Antibody Fv design against a sigma factor-like DNA-binding protein

The target is a sigma factor-like helix-turn-helix DNA-binding protein from Mycoplasmatota.

Target sequence: MEIEKRTRFLELWDKYRHFLTVKQQEIFQMYLIEDMSYGEIGEILNTTRNNAYESVKSSMNKLEEIDKKMKG

Starting Fv, with heavy (HC) and light (LC) chains each numbered sequentially: VH: EVQLVQSGAEVKKPGASVKVSCKASGYFSDFSLIHWVRQAPGQGLEWIGYILRVFGIATYARKFQGRVTMTADTSTSTVYMELSSLRSEDTAVYYCARRAPGKSRGLAYWGQGTLVTVSS VL: DVQVTQSPSSLSASVGDRVTITCRSSQSLLDDYGKNRLSWYLHKPGKAPQLLIYEASNLKSGVPDRFSGSGSGTDFTLTISSLQPEDFATYYCQQNRLLSGTFGQGTKVEIK

Predicted starting complex, target first:
Amino acid sequence: MEIEKRTRFLELWDKYRHFLTVKQQEIFQMYLIEDMSYGEIGEILNTTRNNAYESVKSSMNKLEEIDKKMKG
Amino acid sequence: EVQLVQSGAEVKKPGASVKVSCKASGYFSDFSLIHWVRQAPGQGLEWIGYILRVFGIATYARKFQGRVTMTADTSTSTVYMELSSLRSEDTAVYYCARRAPGKSRGLAYWGQGTLVTVSS
Amino acid sequence: DVQVTQSPSSLSASVGDRVTITCRSSQSLLDDYGKNRLSWYLHKPGKAPQLLIYEASNLKSGVPDRFSGSGSGTDFTLTISSLQPEDFATYYCQQNRLLSGTFGQGTKVEIK
Repeated sequence: MEIEKRTRFLELWDKYRHFLTVKQQEIFQMYLIEDMSYGEIGEILNTTRNNAYESVKSSMNKLEEIDKKMKG
Repeated sequence: EVQLVQSGAEVKKPGASVKVSCKASGYFSDFSLIHWVRQAPGQGLEWIGYILRVFGIATYARKFQGRVTMTADTSTSTVYMELSSLRSEDTAVYYCARRAPGKSRGLAYWGQGTLVTVSS
Repeated sequence: DVQVTQSPSSLSASVGDRVTITCRSSQSLLDDYGKNRLSWYLHKPGKAPQLLIYEASNLKSGVPDRFSGSGSGTDFTLTISSLQPEDFATYYCQQNRLLSGTFGQGTKVEIK
């Protein structure tokens, strides 16, 4: 993830993480904060790399959607 | 800042069980893997396993499979490690630990340790 | 399973000495992103272990620069360039290639 994109999602996470379920928050934290690969997250959760990717992507989209609504 | 605070020392008889707690506080306290590591007297550090606090999924080292159980209470940001069928060889200081944020995979934050003594 | 082996198991040294500790892994610790997944720790009796180095050579923030790490693949080295009184401790390597996080047996550095 590029530095600018990571910085943006850290800001969105800090503001809006409570709009994610606690399970979504844990997956996204493993990716964003702990810098785990999708393969590692999949192994930990006993699921596929692609399922981990889709969960992270879904959370990113949700955080961006919420930010747009809050700004106007 | 992250702090991991463990329960106090315990003295147990062979065959008993022990349950050690680890309470996390500070930024990211509720959403991380917590690892457990022990050190027996005169021995090195030994990885026991980890737990995902929210999902409740745990993975144990082969040596401890069947004797260790890790659980979590997300409402108190506390994880527990229970070791059953204790033997004198289980006398050790038990630590909880977690990774730092970012690229490091090293265990940057450690609890103070809990001495468990198994004696007749 | 990934095994890591340290040497020596102990050593005696004086303040100011250069100290070198090695760690050998049964499998390569180089991951798909080109990172050597090995960490070094300092451990003193009655204290929690302290992370010194991650990714084989990156110094953790706040750790003095007399500590350095090197190596790649299966062979890794921790070096203390000029031993200080606070450096008498036991040192551990840990493989972080797998989540299981296997530790080396430890190297005790004692005052001579």

All structures and binding effects here are computed estimates, and none has been tested by experiment.

1. With HC F31Y/Y50V, the predicted interaction with the target benefits, and this variant becomes the current lead. HC Phe31 in CDR-H1 rests on target Gln29, whereas Tyr31 only grazes target Glu34. In CDR-H2, Val50 gives up the tyrosine's contact with target Ile44. The gains appear in CDR-L3, where LC Leu99 and Ser100 now hydrogen-bond to target Glu43, so the swaps may help indirectly by letting that loop settle.

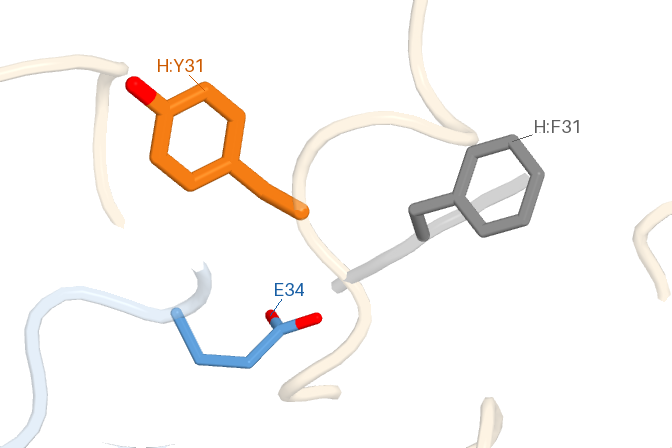
HC F31Y near target Glu34, with the old binder laid onto the new pose, the old side chain gray, the new one orange and the target blue. The close-ups each come from a single predicted structure, whose polar contacts are dashed; the text follows the consensus of the predictions, so the two can differ.

2. Taken as a pair, HC L52M/G106A may well bind less tightly than the current lead in the model, and is dropped. HC Leu52 lies against target Met30 and Glu34, while methionine keeps only Met30. HC position 106 makes no stable contact in either form. A poorer fit at 52 is plausible, though losing a glycine could also strain CDR-H3.

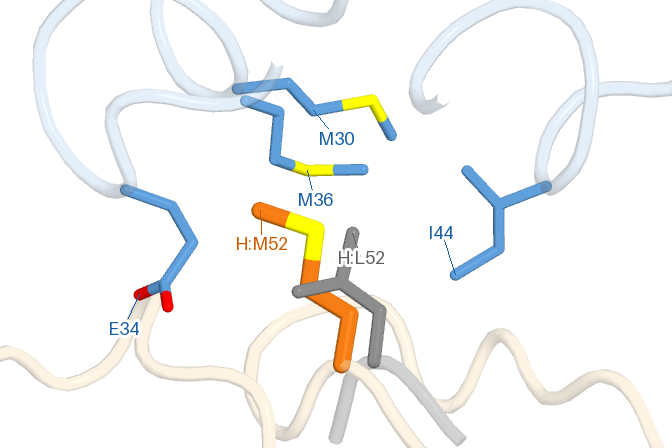
HC L52M among target Met30, Glu34, Met36 and Ile44.

3. The mutant with HC Y31H/F55D and LC Y33A is expected to bind less avidly than the current lead, and is set aside. HC His31 gains contact with target Glu26 and a hydrogen bond to Gln29. However, HC Asp55 replaces a ring covering target Glu26, Gln29 and Met30 with a negative charge beside Glu26, a likely source of repulsion. LC Ala33 also loses faint contacts with target Tyr31 and Tyr38.

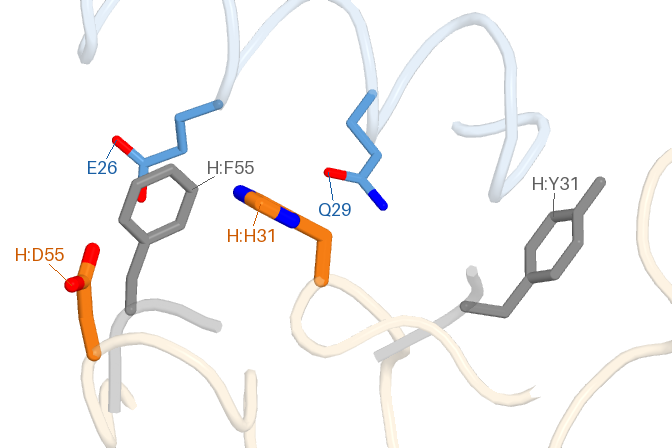
HC Y31H/F55D near target Glu26 and Gln29, with the old binder overlaid on the new pose.

4. Versus the current lead, HC Y31F/L52Y/R105K with LC L99G is predicted to bind far worse, and is discarded. The model cannot place this variant reliably, so its contacts are unknown. One suspect is the loss of LC Leu99, which in the lead nestles against target Glu40, Glu43 and Ile44. Glycine has no side chain to fill that space.

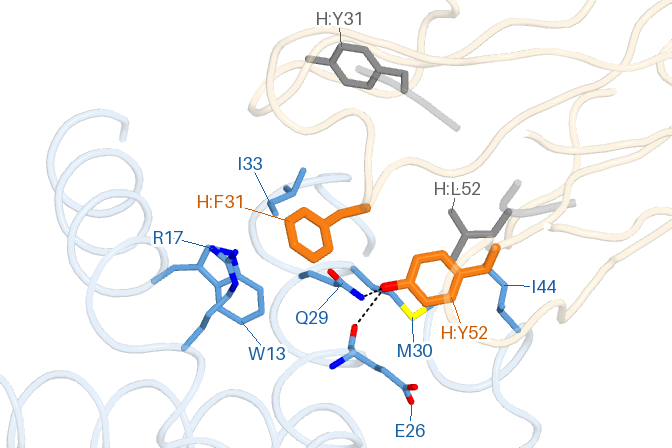
HC Y31F/L52Y with target residues including Glu26, Gln29, Met30 and Ile33.

5. The computed effect of HC F55L/T59V/R99K with LC L99H is greatly reduced target engagement, so the lead stands. HC Lys99 loses the arginine's salt bridge to target Glu40, and LC His99 retains only target Ile44. The binder shifts: HC Leu55 meets target Lys23 and Glu26, and new backbone hydrogen bonds reach target Glu26 and Gln29. These apparently fail to offset the losses, which include the CDR-L3 hydrogen bonds to target Glu43.

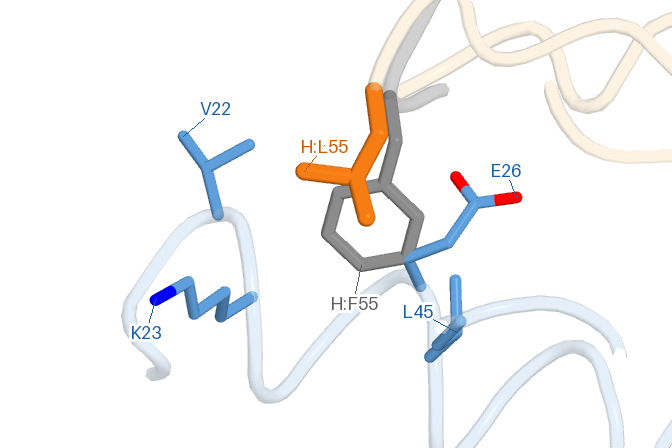
HC F55L near target Val22, Lys23, Glu26 and Leu45, with the old binder overlaid on the new pose.

6. The modelled interaction benefits from LC Y33E/S100R, and both swaps are carried forward. LC Arg100 keeps the backbone hydrogen bond to target Glu43 and replaces serine's side-chain hydrogen bond with a salt bridge. LC Glu33 gives up marginal contacts with target Tyr31 and Tyr38. The new charge pair is the likelier explanation, although this step does not isolate it.

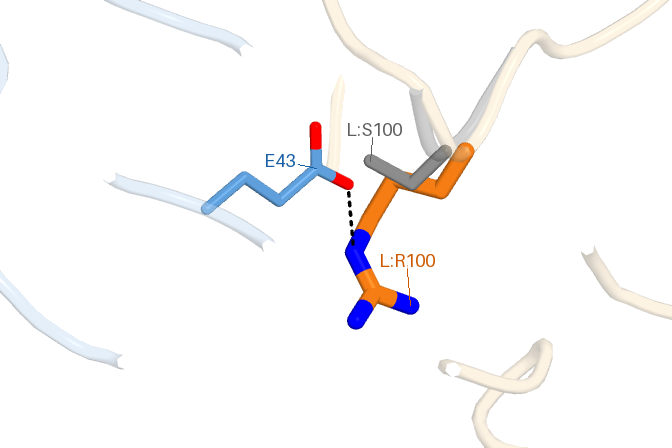
LC S100R beside target Glu43.

7. Taken together, HC F55L and LC L98T may well loosen predicted binding, and neither is kept. HC Leu55 touches target Glu26 but no longer reaches Gln29 or Met30, while LC Thr98 only skims target Glu40 and Glu43. The smaller footprint at HC 55 may be costly here, where no substantial new contact compensates.

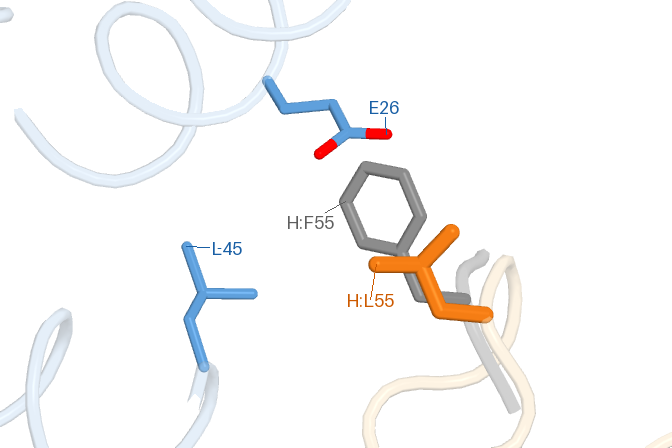
HC F55L near target Glu26 and Leu45, with the old binder overlaid on the new pose.

8. The mutant with HC D30N/L52Y/R99G and LC R100G is expected to bind about as well as the current lead, which stays in place. The glycines remove salt bridges to target Glu40 and Glu43, while HC Tyr52 keeps leucine's partners. In a shifted pose, HC Pro101 meets target Leu10 and Ile33, and LC Asp32 hydrogen-bonds to target Ser37. This different fit seems to make up for the missing arginines.

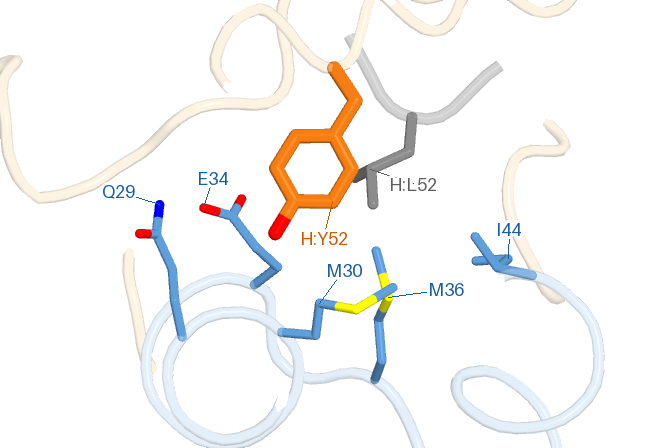
HC L52Y among target Gln29, Met30, Glu34, Met36 and Ile44.

9. Versus the current lead, HC Y31K/V54N/G102A binds better in the model and takes its place. HC Lys31 trades contact with target Glu34 for a salt bridge to Asp35. HC Asn54 hydrogen-bonds to target Glu34, which valine only brushed, and HC Ala102 makes no lasting contact. A cation and a hydrogen-bond donor both suit this acidic patch, but their contributions cannot be separated.

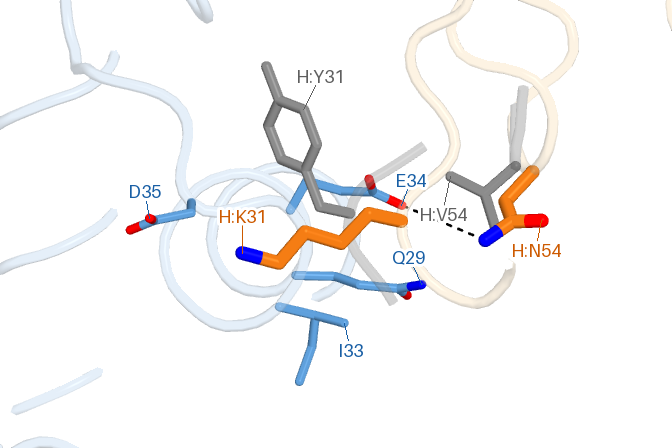
HC Y31K/V54N with target Gln29, Ile33, Glu34 and Asp35.

10. Predicted target engagement is sharply reduced by HC S32Y/F55V/K103V with LC L99K, and the set is dropped. No trustworthy complex emerges, so only the old contacts offer clues. In the lead, HC Ser32 hydrogen-bonds to target Glu34, HC Phe55 covers the helix around target Gln29, and HC Lys103 leans on target Asp35. All are at risk, as is the hydrophobic contact between LC Leu99 and target Ile44.

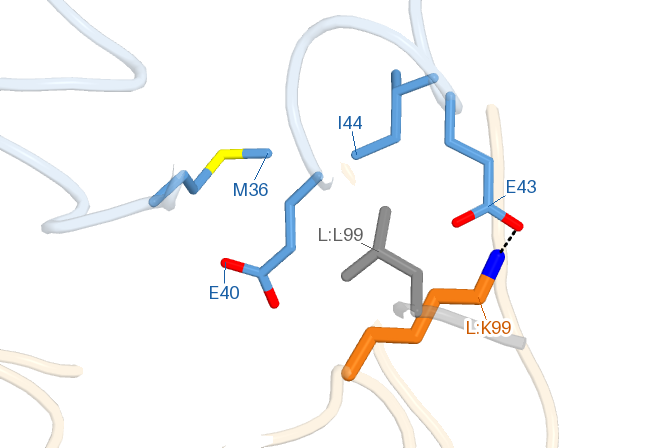
LC L99K with target Met36, Glu40, Glu43 and Ile44.

11. The computed interaction suffers badly with HC K31Y/R99K, and the lead is unchanged. HC Tyr31 loses the salt bridge to target Asp35. Neither HC Lys99 nor HC Arg105 now pairs with target Glu40, although LC Arg37 steps in. Lysine at HC 99 misses that glutamate as it does in step 5, suggesting that charge alone cannot replace arginine's reach and geometry.

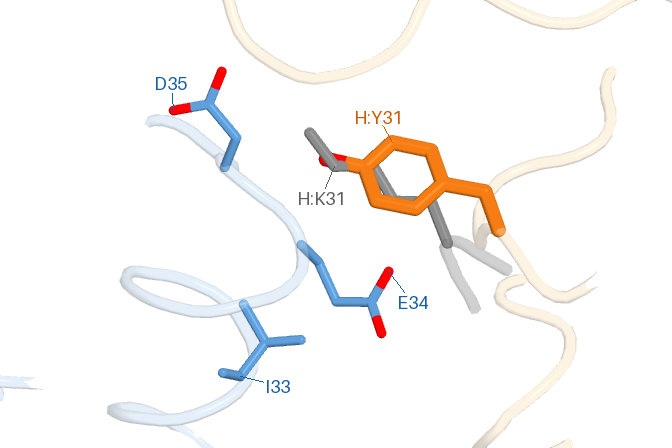
HC K31Y beside target Ile33, Glu34 and Asp35.

12. By prediction, the HC K31Y/P101E variant may well bind less tightly than the current lead, and it is not kept. HC Tyr31 settles against target Glu34 at the cost of the Asp35 salt bridge. HC Glu101, like the proline, has no stable partner. Both swaps make the binder more negative, which probably suits this acidic surface poorly.

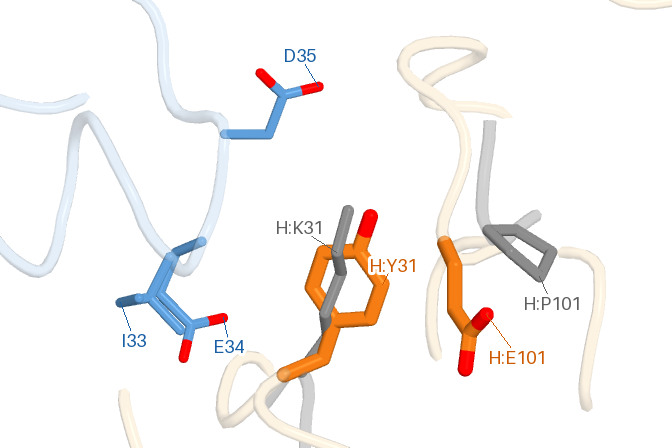
HC K31Y/P101E with target Ile33, Glu34 and Asp35.

13. The mutant with HC F28T/K31Y and LC L98T is expected to bind less avidly, so the current lead remains. HC position 28 has no steady hold on the target before or after, and LC Thr98 makes only glancing contacts. The clearest change is again the lost bridge from HC Lys31 to target Asp35, with no other residue taking it over, though the companion swaps may contribute.

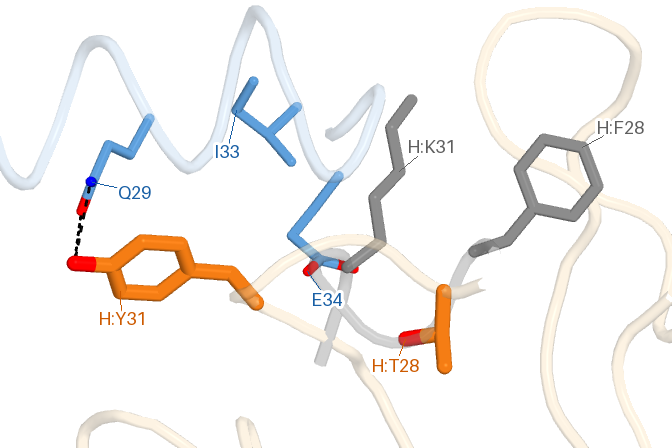
HC F28T/K31Y near target Gln29, Ile33 and Glu34, with the old binder overlaid on the new pose.

14. Versus the current lead, HC L52I with LC R100L is computed to bind worse, and is rejected. HC Ile52 keeps target Met36 but leaves Met30 and Glu34 for Ile44, perhaps because it branches nearer the backbone. LC Leu100 loses both the salt bridge and the hydrogen bond to target Glu43. New hydrogen bonds form to target Ile33 and Glu34, but HC Lys31 now sits near the like-charged target Arg6.

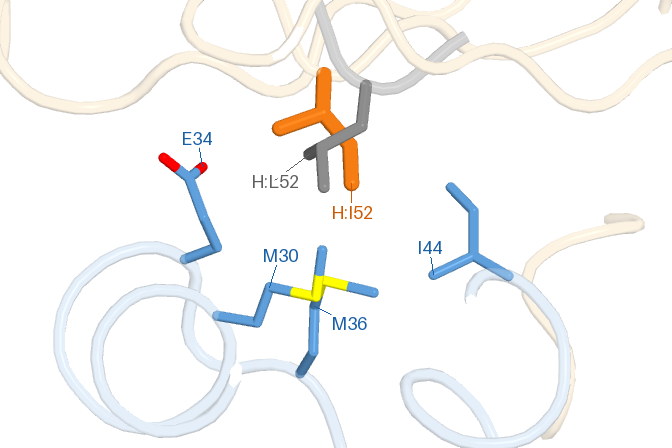
HC L52I among target Met30, Glu34, Met36 and Ile44.

15. The predicted effect of HC K31Y/S32A/F55L/A102H is improved engagement, making this the current lead. HC Tyr31 lies against target Ile33 and Glu34, and the backbones of HC Ala32 and, newly, Leu33 bond to that glutamate. HC Leu55 keeps only target Glu26, and HC His102 grazes target Asp35. HC Arg105 moves its salt bridge from target Glu40 to Asp35, while LC Arg37 takes up Glu40. This exchange leaves both acids paired, which may explain why K31Y and F55L are tolerated here after appearing in unfavorable combinations.

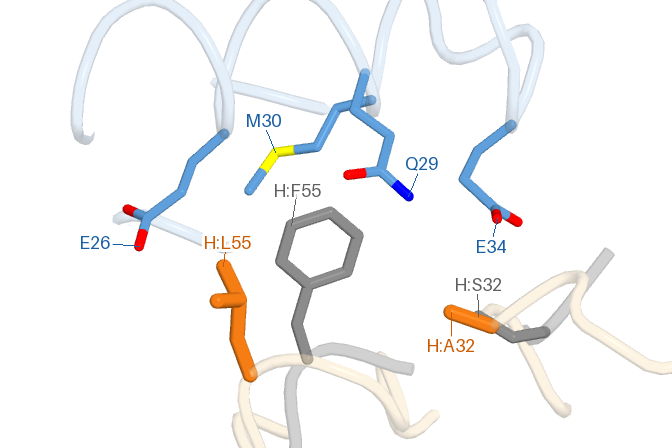
HC S32A/F55L with target Glu26, Gln29, Met30 and Glu34.

16. The modelled interaction suffers greatly with HC D30S/I57L/R105Q and LC R97S, and these swaps are dropped. HC Gln105 loses the arginine's salt bridge to target Asp35 and its hydrogen bond to that residue's backbone. HC Ser30 and Leu57 keep their predecessors' contacts. LC Ser97 removes a positive charge near target Arg49, yet CDR-L3 loses part of its hold on target Glu43. The losses at these acids probably outweigh any relief from repulsion.

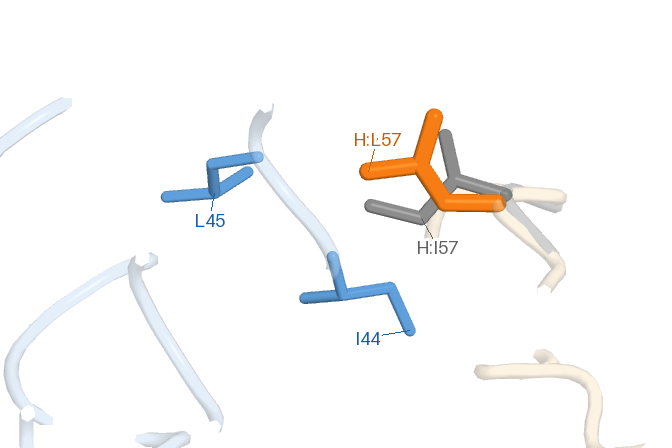
HC I57L beside target Ile44 and Leu45.

The best design is the lead from step 15, which is predicted to bind far better than the start. It carries HC F31Y/S32A/Y50V/V54N/F55L/G102H and LC Y33E/S100R.

Final sequence: VH: EVQLVQSGAEVKKPGASVKVSCKASGYFSDYALIHWVRQAPGQGLEWIGVILRNLGIATYARKFQGRVTMTADTSTSTVYMELSSLRSEDTAVYYCARRAPHKSRGLAYWGQGTLVTVSS VL: DVQVTQSPSSLSASVGDRVTITCRSSQSLLDDEGKNRLSWYLHKPGKAPQLLIYEASNLKSGVPDRFSGSGSGTDFTLTISSLQPEDFATYYCQQNRLLRGTFGQGTKVEIK

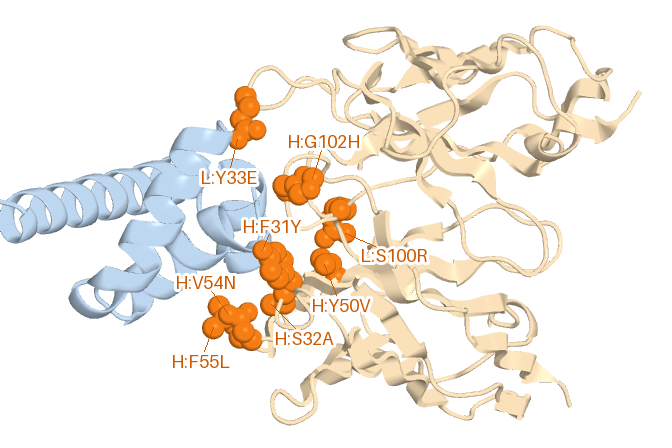
The whole final complex, with the target pale blue, the binder pale orange and side chains that differ from the start as orange spheres.

The predictions favor a binder that meets target Glu34, Asp35, Glu40 and Glu43 with cations and hydrogen bonds. In the best design, HC Arg105 pairs with target Asp35, and HC Arg99 and LC Arg37 pair with target Glu40. Backbone hydrogen bonds tie HC Ala32 and Leu33 to target Glu34, HC Lys103 to target Asp35, and LC Leu99 and Arg100 to target Glu43. An acid is welcome at LC Asp32, opposite target Arg49.

They also favor aliphatic cover for the neighboring hydrophobic residues: HC Leu52 on target Met30, HC Ile57 on target Ile44, and LC Leu99 on target Met36 and Ile44. Every variant that replaces LC Leu99 is predicted to bind far worse. HC 31 can be lysine or tyrosine, with the move from lysine to tyrosine favored only where another residue takes over the bridge to target Asp35. HC 55 suits phenylalanine or, in the final combination, leucine.

The predictions argue against aspartate facing target Glu26, lysine at HC 99, methionine or isoleucine at HC 52, and removing a salt bridge without a compensating contact. Since every step combines swaps, these preferences are inferences, and each may depend on the surrounding residues.